Client: The target is Photosystem reaction center subunit H from Halobellus.

Target sequence: MGSILAAALTDYEVMTTEGTQLGTVENITMNPKTGDLHALRLGSHDGGSGGYHEIDDGQLIVPADRIEAKEDYLLVRPPK

Starting nanobody, numbered sequentially along the chain: QVQLVESGGALVQPGGSLRLSCAASGFSLGNYYVRWYRQAPGKEREWVAGIFIRFGHTSYEDSVEGRFTISRDDARNTVYLQMNSLKPEDTAVYYCAAQKVGSRISSNVYWGQGTQVTVSS

Predicted starting complex, target first:
């Protein structure tokens, strides 16, 4: 498993493997005990949630284990 | 004129193999995320597999992983879906779709017309 800088994830556009555009990474969360990336917090988007839960401030939360690939954008699987 | 054309659909027996093609004309697939979907009668269209052409990353729906392989031929501007160990539940019309990706993800998706795959004894 390789590593990436957490700050490099901000501003990435995010799409599901099925083609739903989820929005842009605004922030991330990490496990405070391990330092592992926990989740992406995406700005809300009119295009849909792709099945992900929207929290009270309008962000989508995408768990890190759904990240499929990182290129110029992020590809994530739909939620379990 | 931009066009995606699927081909290779056929009637095959269970356990057989087929290779589908998705050929693009009028544009290069180089900066595209190309996906295969399928739709069986009376069912919703479902995603099957995808490939990012520029980087070569592939992904698969769980029920086809290990049996299907998506690949590309950059010289022919074509994406393939090799389908092995076919089962009756794989019977469907298969569609390819292409979406331009890069620093911005396009909202435009090009679709092919579909090709029929029938797995039956």
């Amino acid at each position: 498993m390789g590593s990436i800088l957490a700050a490099a994830l901000t501003d990435y556009e995010v799409m599901t493997t099925e083609g739903t555009q989820l929005g842009t990474v605004e922030n991330i969360t990490m496990n405070p005990k391990t330092g592992d990336l926990h989740a992406l917090r995406l700005g809300s988007h009119d295009g849909g949630s792709g099945g992900y839960h929207e929290i009270d401030d309008g962000q989508l939360i995408v768990p890190a284990d759904r990240i499929e690939a990182k290129e110029d954008y992020l590809l994530v699987r739909p939620p379990k | 004129q931009v066009q995606l054309v699927e081909s290779g659909g056929a009637l095959v027996q269970p356990g057989g193999s087929l290779r589908l093609s998705c050929a693009a004309s009028g544009f290069s697939l180089g900066n595209y995320y190309v996906r295969w979907y399928r739709q069986a009668p009376g069912k919703e269209r479902e995603w099957v597999a995808g490939i990012f052409i520029r980087f070569g990353h592939t992904s698969y729906e769980d029920s086809v992983e290990g049996r299907f392989t998506i690949s590309r031929d950059d010289a022919r501007n074509t994406v393939y879906l090799q389908m092995n160990s076919l089962k009756p539940e794989d019977t469907a019309v298969y569609y390819c779709a292409a979406q331009k990706v890069g620093s911005r993800i396009s909202s435009n998706v090009y679709w092919g017309q579909g090709t029929q795959v029938t797995v039956s004894s």

Consultant: Every structure and outcome here is a computed prediction, unconfirmed by experiment.

Client: The first mutant changes the binder's H to Y at position 57, in CDR2. H57 hydrogen-bonds to target E68 and rests against E68 and A69. Any binding penalty?

Consultant: Yes, a predicted penalty. The mutant cannot be placed reliably on the target. Tyrosine may be too large to reproduce histidine's fit, and H57 stays.

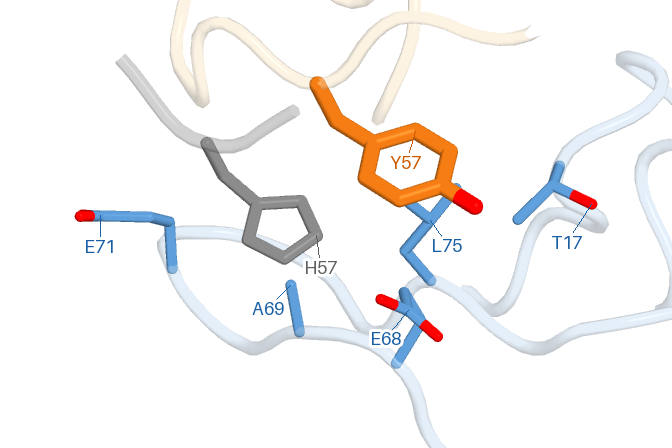
H to Y at position 57, with the old side chain gray, the new one orange, and target residues including E68 and A69 blue. These views use one predicted model apiece and draw its polar contacts as dashes; the discussion ignores those that don't recur across predictions.

Client: Does S to R at position 103, in CDR3, sacrifice binding strength? S103 only grazes target E13 and D72.

Consultant: No, predicted strength is preserved. Arginine also just brushes those acidic residues, so its positive charge apparently adds little. The starting design remains the best so far.

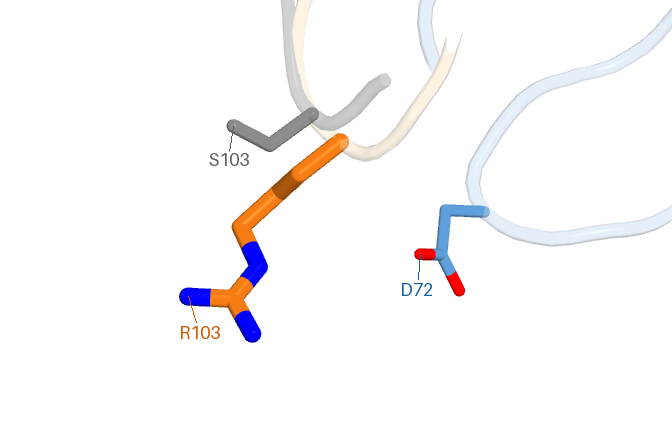
S to R at position 103, beside target D72.

Client: Take F to D at position 55 with I to N at position 105. In CDR2, F55 leans on target E71. In CDR3, I105 nestles against target E13, M15, Q21 and Y73, its backbone hydrogen-bonded to E13. True or false: binding changes very little.

Consultant: False; predicted binding deteriorates, and the pose is uncertain. Aspartate could repel E71, and polar asparagine may suit M15 and Y73 poorly. Neither is kept.

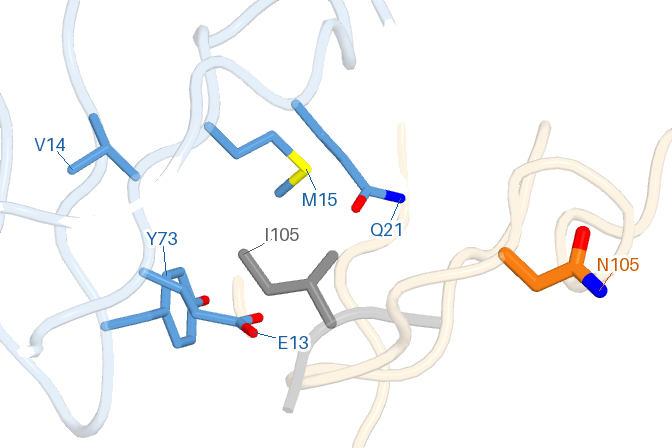
I to N at position 105, overlaid on the earlier pose near target E13, M15, Q21 and Y73.

Client: Is R to Y at position 35, with S to M at position 103, an upgrade? R35, in CDR1, skims target T17, E18 and G19, while S103 skims E13 and D72.

Consultant: No, a predicted downgrade, with no dependable structure. Removing a positive charge near E18 might hurt, but either mutation could be responsible.

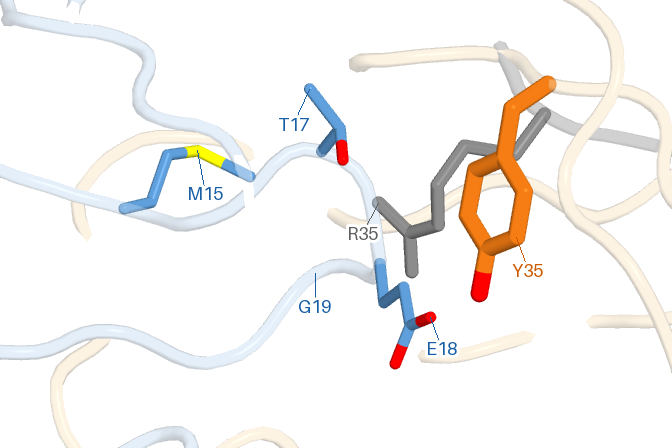
R to Y at position 35, near target T17, E18 and G19.

Client: Any penalty from F to R at position 55 plus I to V at position 105? F55 contacts target E71, and I105 the patch around target M15 and Y73.

Consultant: Yes, a computed penalty. Arginine would seem to complement E71, but no trustworthy pose shows them pairing. Valine, a carbon shorter than isoleucine, may leave its patch underfilled.

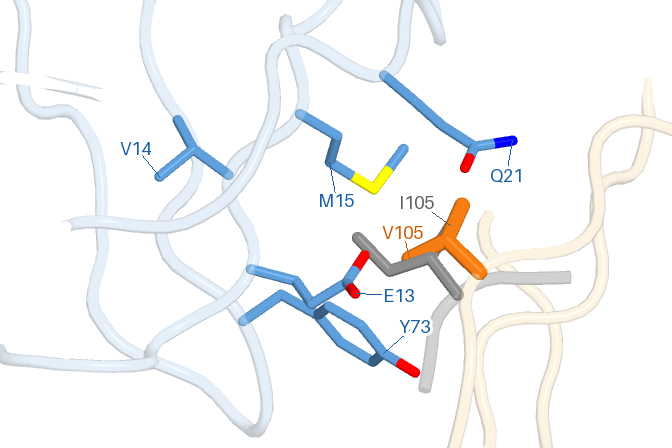
I to V at position 105, among target E13, M15, Q21 and Y73.

Client: Consider Y to F at position 33 and R to Y at position 104. Y33, in CDR1, lies against target M15, T17 and L75 and hydrogen-bonds to the T17 backbone. R104, in CDR3, forms a salt bridge with target E13. Does the pair sacrifice strength?

Consultant: Yes, modelled strength is sacrificed, and the placement is unclear. Phenylalanine lacks the hydroxyl for hydrogen bonding and tyrosine lacks the charge for a salt bridge, so either loss could matter.

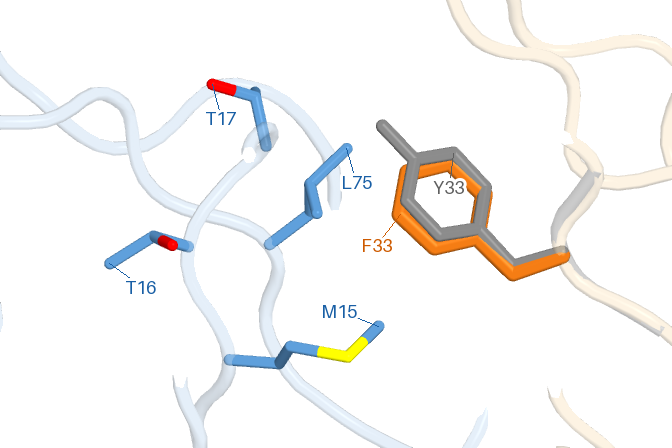
Y to F at position 33, overlaid on the earlier pose near target M15, T17 and L75.

Client: Next come G to H at position 102 and I to H at position 105. G102, in CDR3, hardly reaches target D72 and Y73, whereas I105 sits against M15 and Y73. True or false: binding changes very little.

Consultant: False; computed binding deteriorates, without a reliable pose. Histidine might restrict the loop at 102 or fit poorly at 105. The starting design still stands.

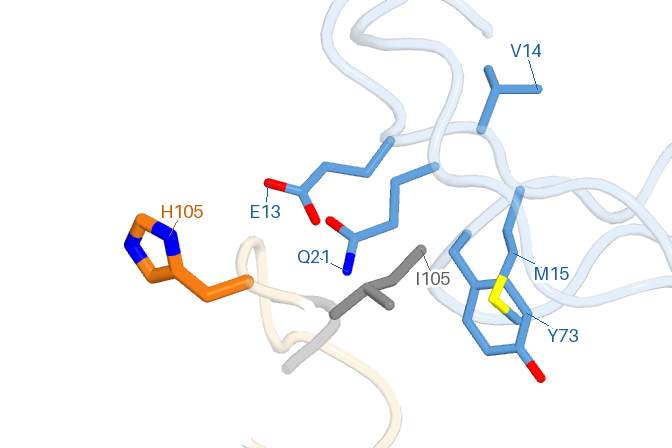
I to H at position 105, overlaid on the earlier pose near target E13, M15, Q21 and Y73.

Client: Is F to S at position 55, with S to R at position 103, an upgrade? F55 rests on target E71, and S103 lightly touches target E13 and D72.

Consultant: Yes, a predicted upgrade, and both mutations enter the best design so far. S55 hydrogen-bonds to E71 and R103 settles against D72, although binder H57 stops packing against target E68. A small hydrogen-bond donor plausibly suits glutamate better than a hydrophobic ring does. Since R103 alone makes little difference, the gain probably needs S55 or the combination.

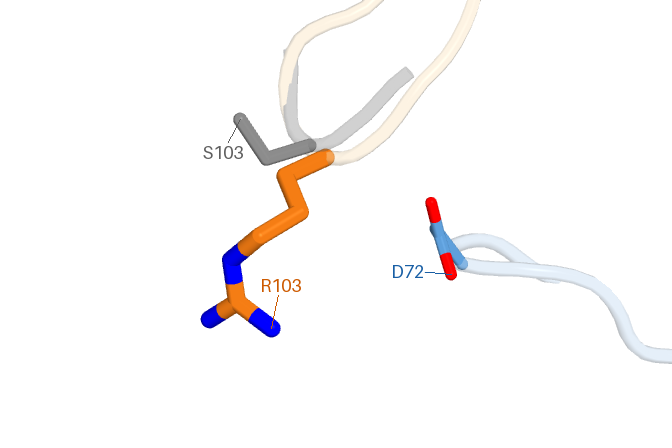
S to R at position 103, next to target D72.

Client: On that background, any penalty from Y to A at position 33 with I to V at position 105? Both original residues touch target M15, and Y33 bonds to the target's T17 backbone.

Consultant: Yes, a large predicted penalty, with no credible pose. Alanine removes both ring and hydroxyl, and shrinking both residues may leave M15 poorly covered.

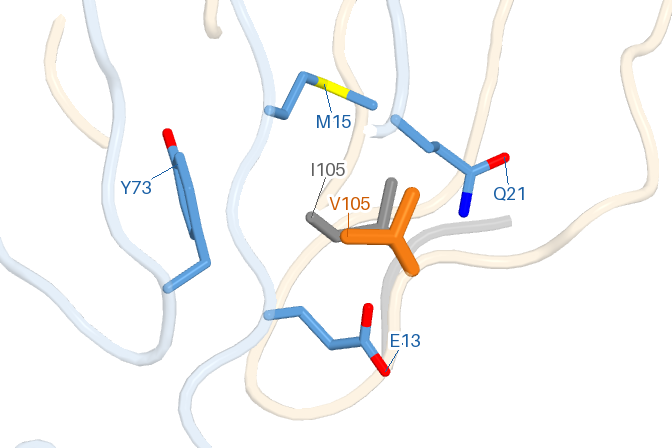
I to V at position 105, near target E13, M15, Q21 and Y73.

Client: Does V to L at position 101, in CDR3, sacrifice strength? V101 lies against target Y73.

Consultant: No, expected strength is preserved. Leucine keeps that contact, and binder Q99 gains one with target M15. However, binder R103 loses its packing against target D72, and binder S106 its backbone bond to target Q21. These shifts may cancel, and V101 stays.

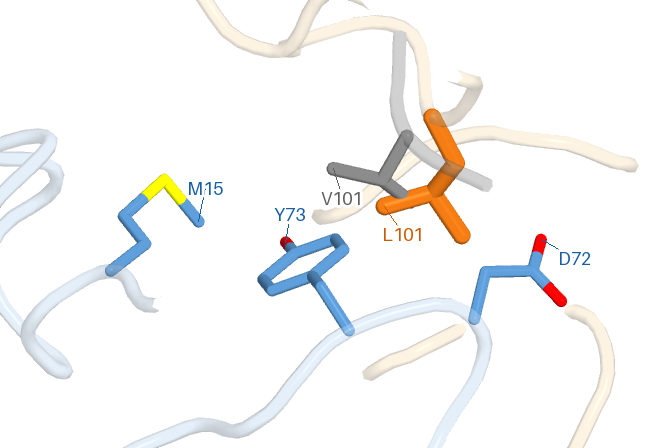
V to L at position 101, near target M15, D72 and Y73.

Client: Now I to V at position 105 comes alone, where isoleucine meets target E13, M15, Q21 and Y73. True or false: compared with the best design so far, binding changes very little.

Consultant: False; predicted binding deteriorates, and the pose becomes doubtful. This isolates position 105: even trimming one carbon has a cost, probably because isoleucine fills the patch closely.

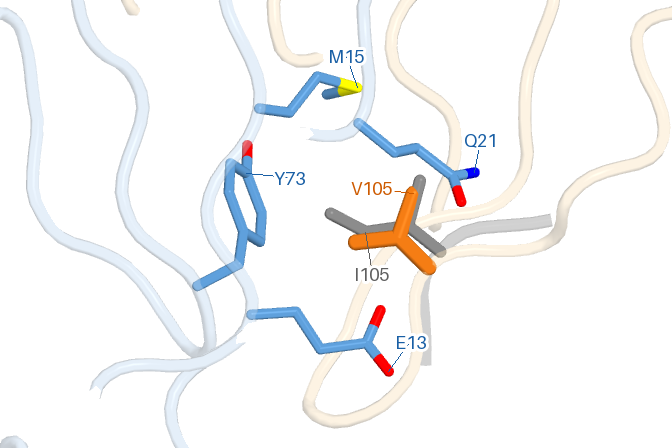
I to V at position 105, facing target E13, M15, Q21 and Y73.

Client: Is F to Y at position 52, with S to D at position 59, an upgrade? Both are in CDR2, where F52 contacts target Y73 and L75, and S59 contacts target E68.

Consultant: Yes, a computed upgrade, and both carry forward. Y52 rests against target E71 and Y73 and hydrogen-bonds to D72. Binder V101 picks up target M15, while binder R103 loosens from D72. D59 touches E68, putting like charges close together. The new hydrogen bond may outweigh that repulsion, but the two mutations' effects cannot be separated.

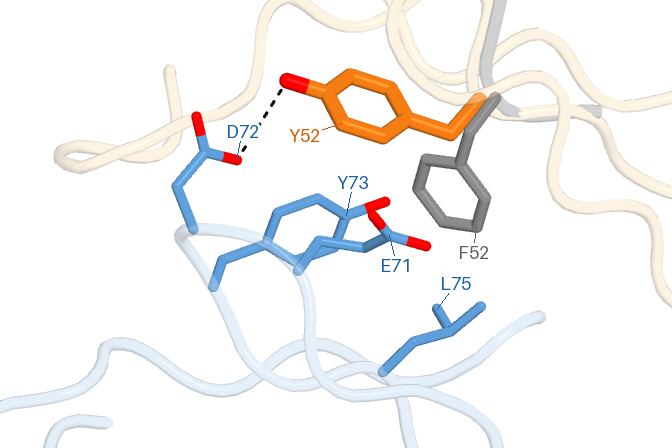
F to Y at position 52, among target E71, D72, Y73 and L75.

Client: Any penalty from H to Y at position 57 with I to F at position 105? H57 bonds to target E68 and touches A69, while I105 occupies the patch at target M15 and Y73.

Consultant: Yes, a large modelled penalty, and no convincing placement. Both larger rings could crowd their sites, and Y57 is already unfavorable alone in the starting design.

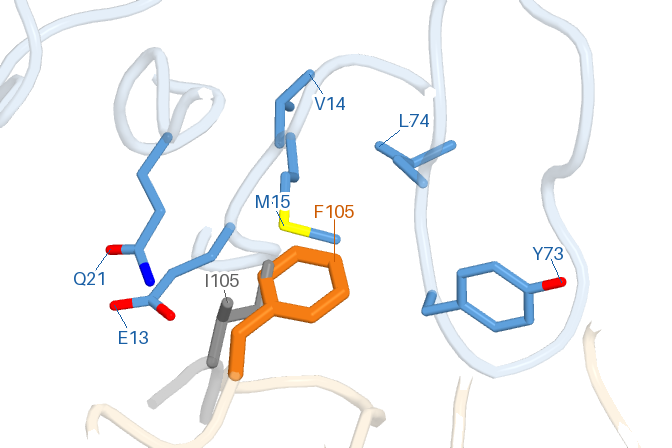
I to F at position 105, near target E13, M15, Q21 and Y73.

Client: Does G to R at position 102, with I to L at position 105, sacrifice strength? G102 grazes target D72 and Y73, and I105 holds the same patch.

Consultant: Yes, much of the predicted strength is sacrificed, leaving the contacts uncertain. Leucine matches isoleucine's size but branches differently, so shape may matter. Alternatively, the loop may need glycine's flexibility.

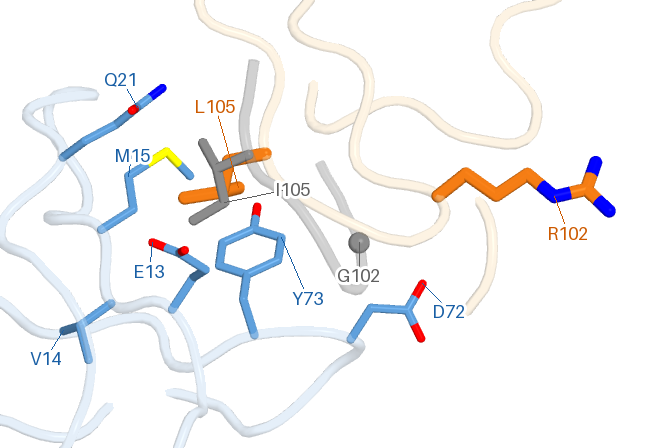
G to R at position 102 and I to L at position 105, near target M15, Q21, D72 and Y73.

Client: Take R to K at position 103 and S to F at position 107, both in CDR3. R103 now only brushes target E13 and D72, as S107 does target Q21. True or false: binding changes very little.

Consultant: False; expected binding deteriorates. K103 remains marginal, while F107 presses against target Q21 and D46. These contacts do not explain the decline.

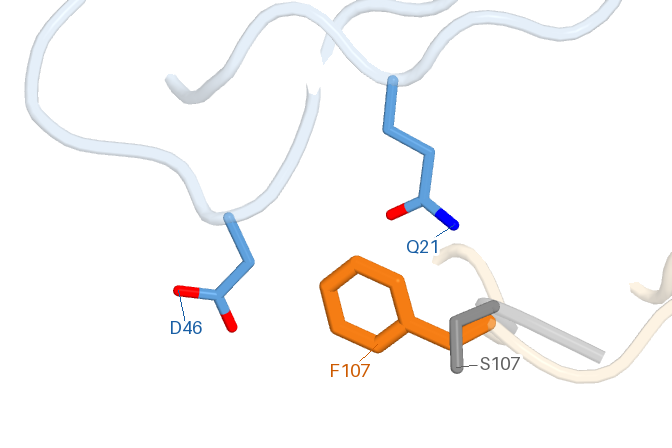
S to F at position 107, beside target Q21 and D46.

Client: Is S to T at position 107 an upgrade, given serine's faint contact with target Q21?

Consultant: No, more of a predicted sidegrade. Threonine scarcely reaches Q21 either, so its extra methyl seems to contribute little. S107 stays.

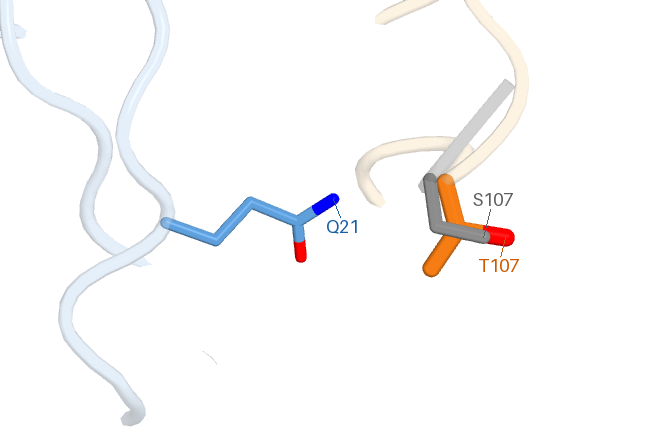
S to T at position 107, beside target Q21.

Client: Any penalty from Y to I at position 52? Y52 lies against target E71 and Y73 and hydrogen-bonds to D72.

Consultant: None; it's a large predicted bonus, and I52 is kept. It contacts target E71 and L75, giving up Y73 and the D72 bond, while binder V101 loses target M15. Phenylalanine also reaches L75, so that contact alone is an unlikely explanation. A compact, branched side chain may simply fit better than a ring.

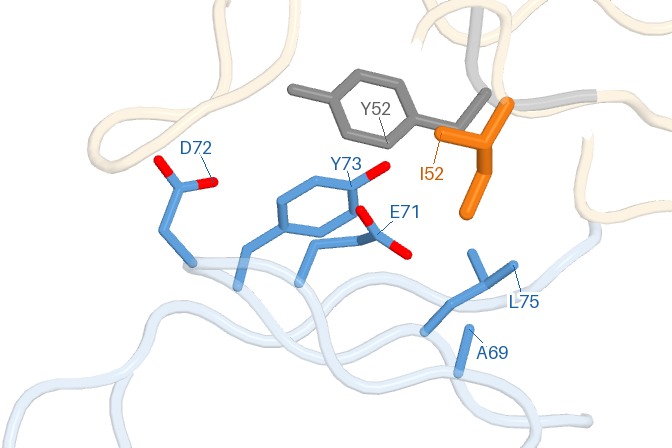
Y to I at position 52, among target E71, D72, Y73 and L75.

Client: Which design is best overall?

Consultant: The one carrying I52, S55, D59 and R103, which has a confidently modelled interface and is predicted to bind far better than the start.

Its sequence: QVQLVESGGALVQPGGSLRLSCAASGFSLGNYYVRWYRQAPGKEREWVAGIIIRSGHTDYEDSVEGRFTISRDDARNTVYLQMNSLKPEDTAVYYCAAQKVGRRISSNVYWGQGTQVTVSS

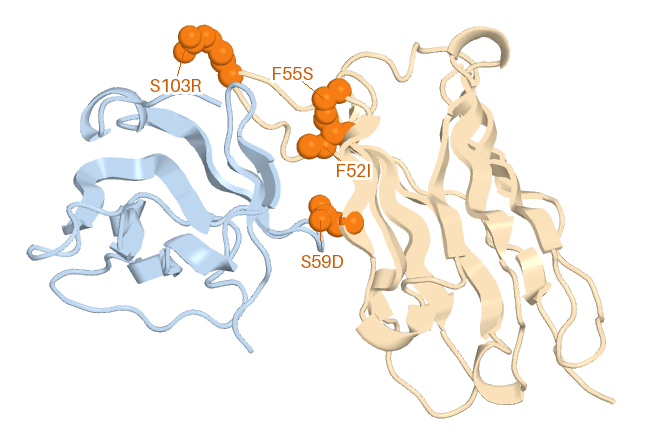
The whole final complex, with the target pale blue, the binder pale orange, and side chains that differ from the start as orange spheres.

Client: What does this target want from a binder?

Consultant: The predictions favor closely fitted hydrophobic contact with target M15, Y73 and L75, supplied by binder Y33, I52, I105 and valine or leucine at 101. Single mutations support the two isoleucines most clearly.

Around them, the favored design offers polar partners: binder S55 for target E71, H57 for E68, R103 for D72 and R104 for E13. In the framework, binder Y37 and W47 hydrogen-bond to the target backbone at E18 and T17, while Y60 and D62 engage target R77, though no mutant tests these.

The predictions argue against valine at binder position 105 and tyrosine at 57. Paired mutations also suggest avoiding other replacements for I105, a bulky ring at 107, and the loss of Y33, R35, G102 or R104, although individual blame there is uncertain.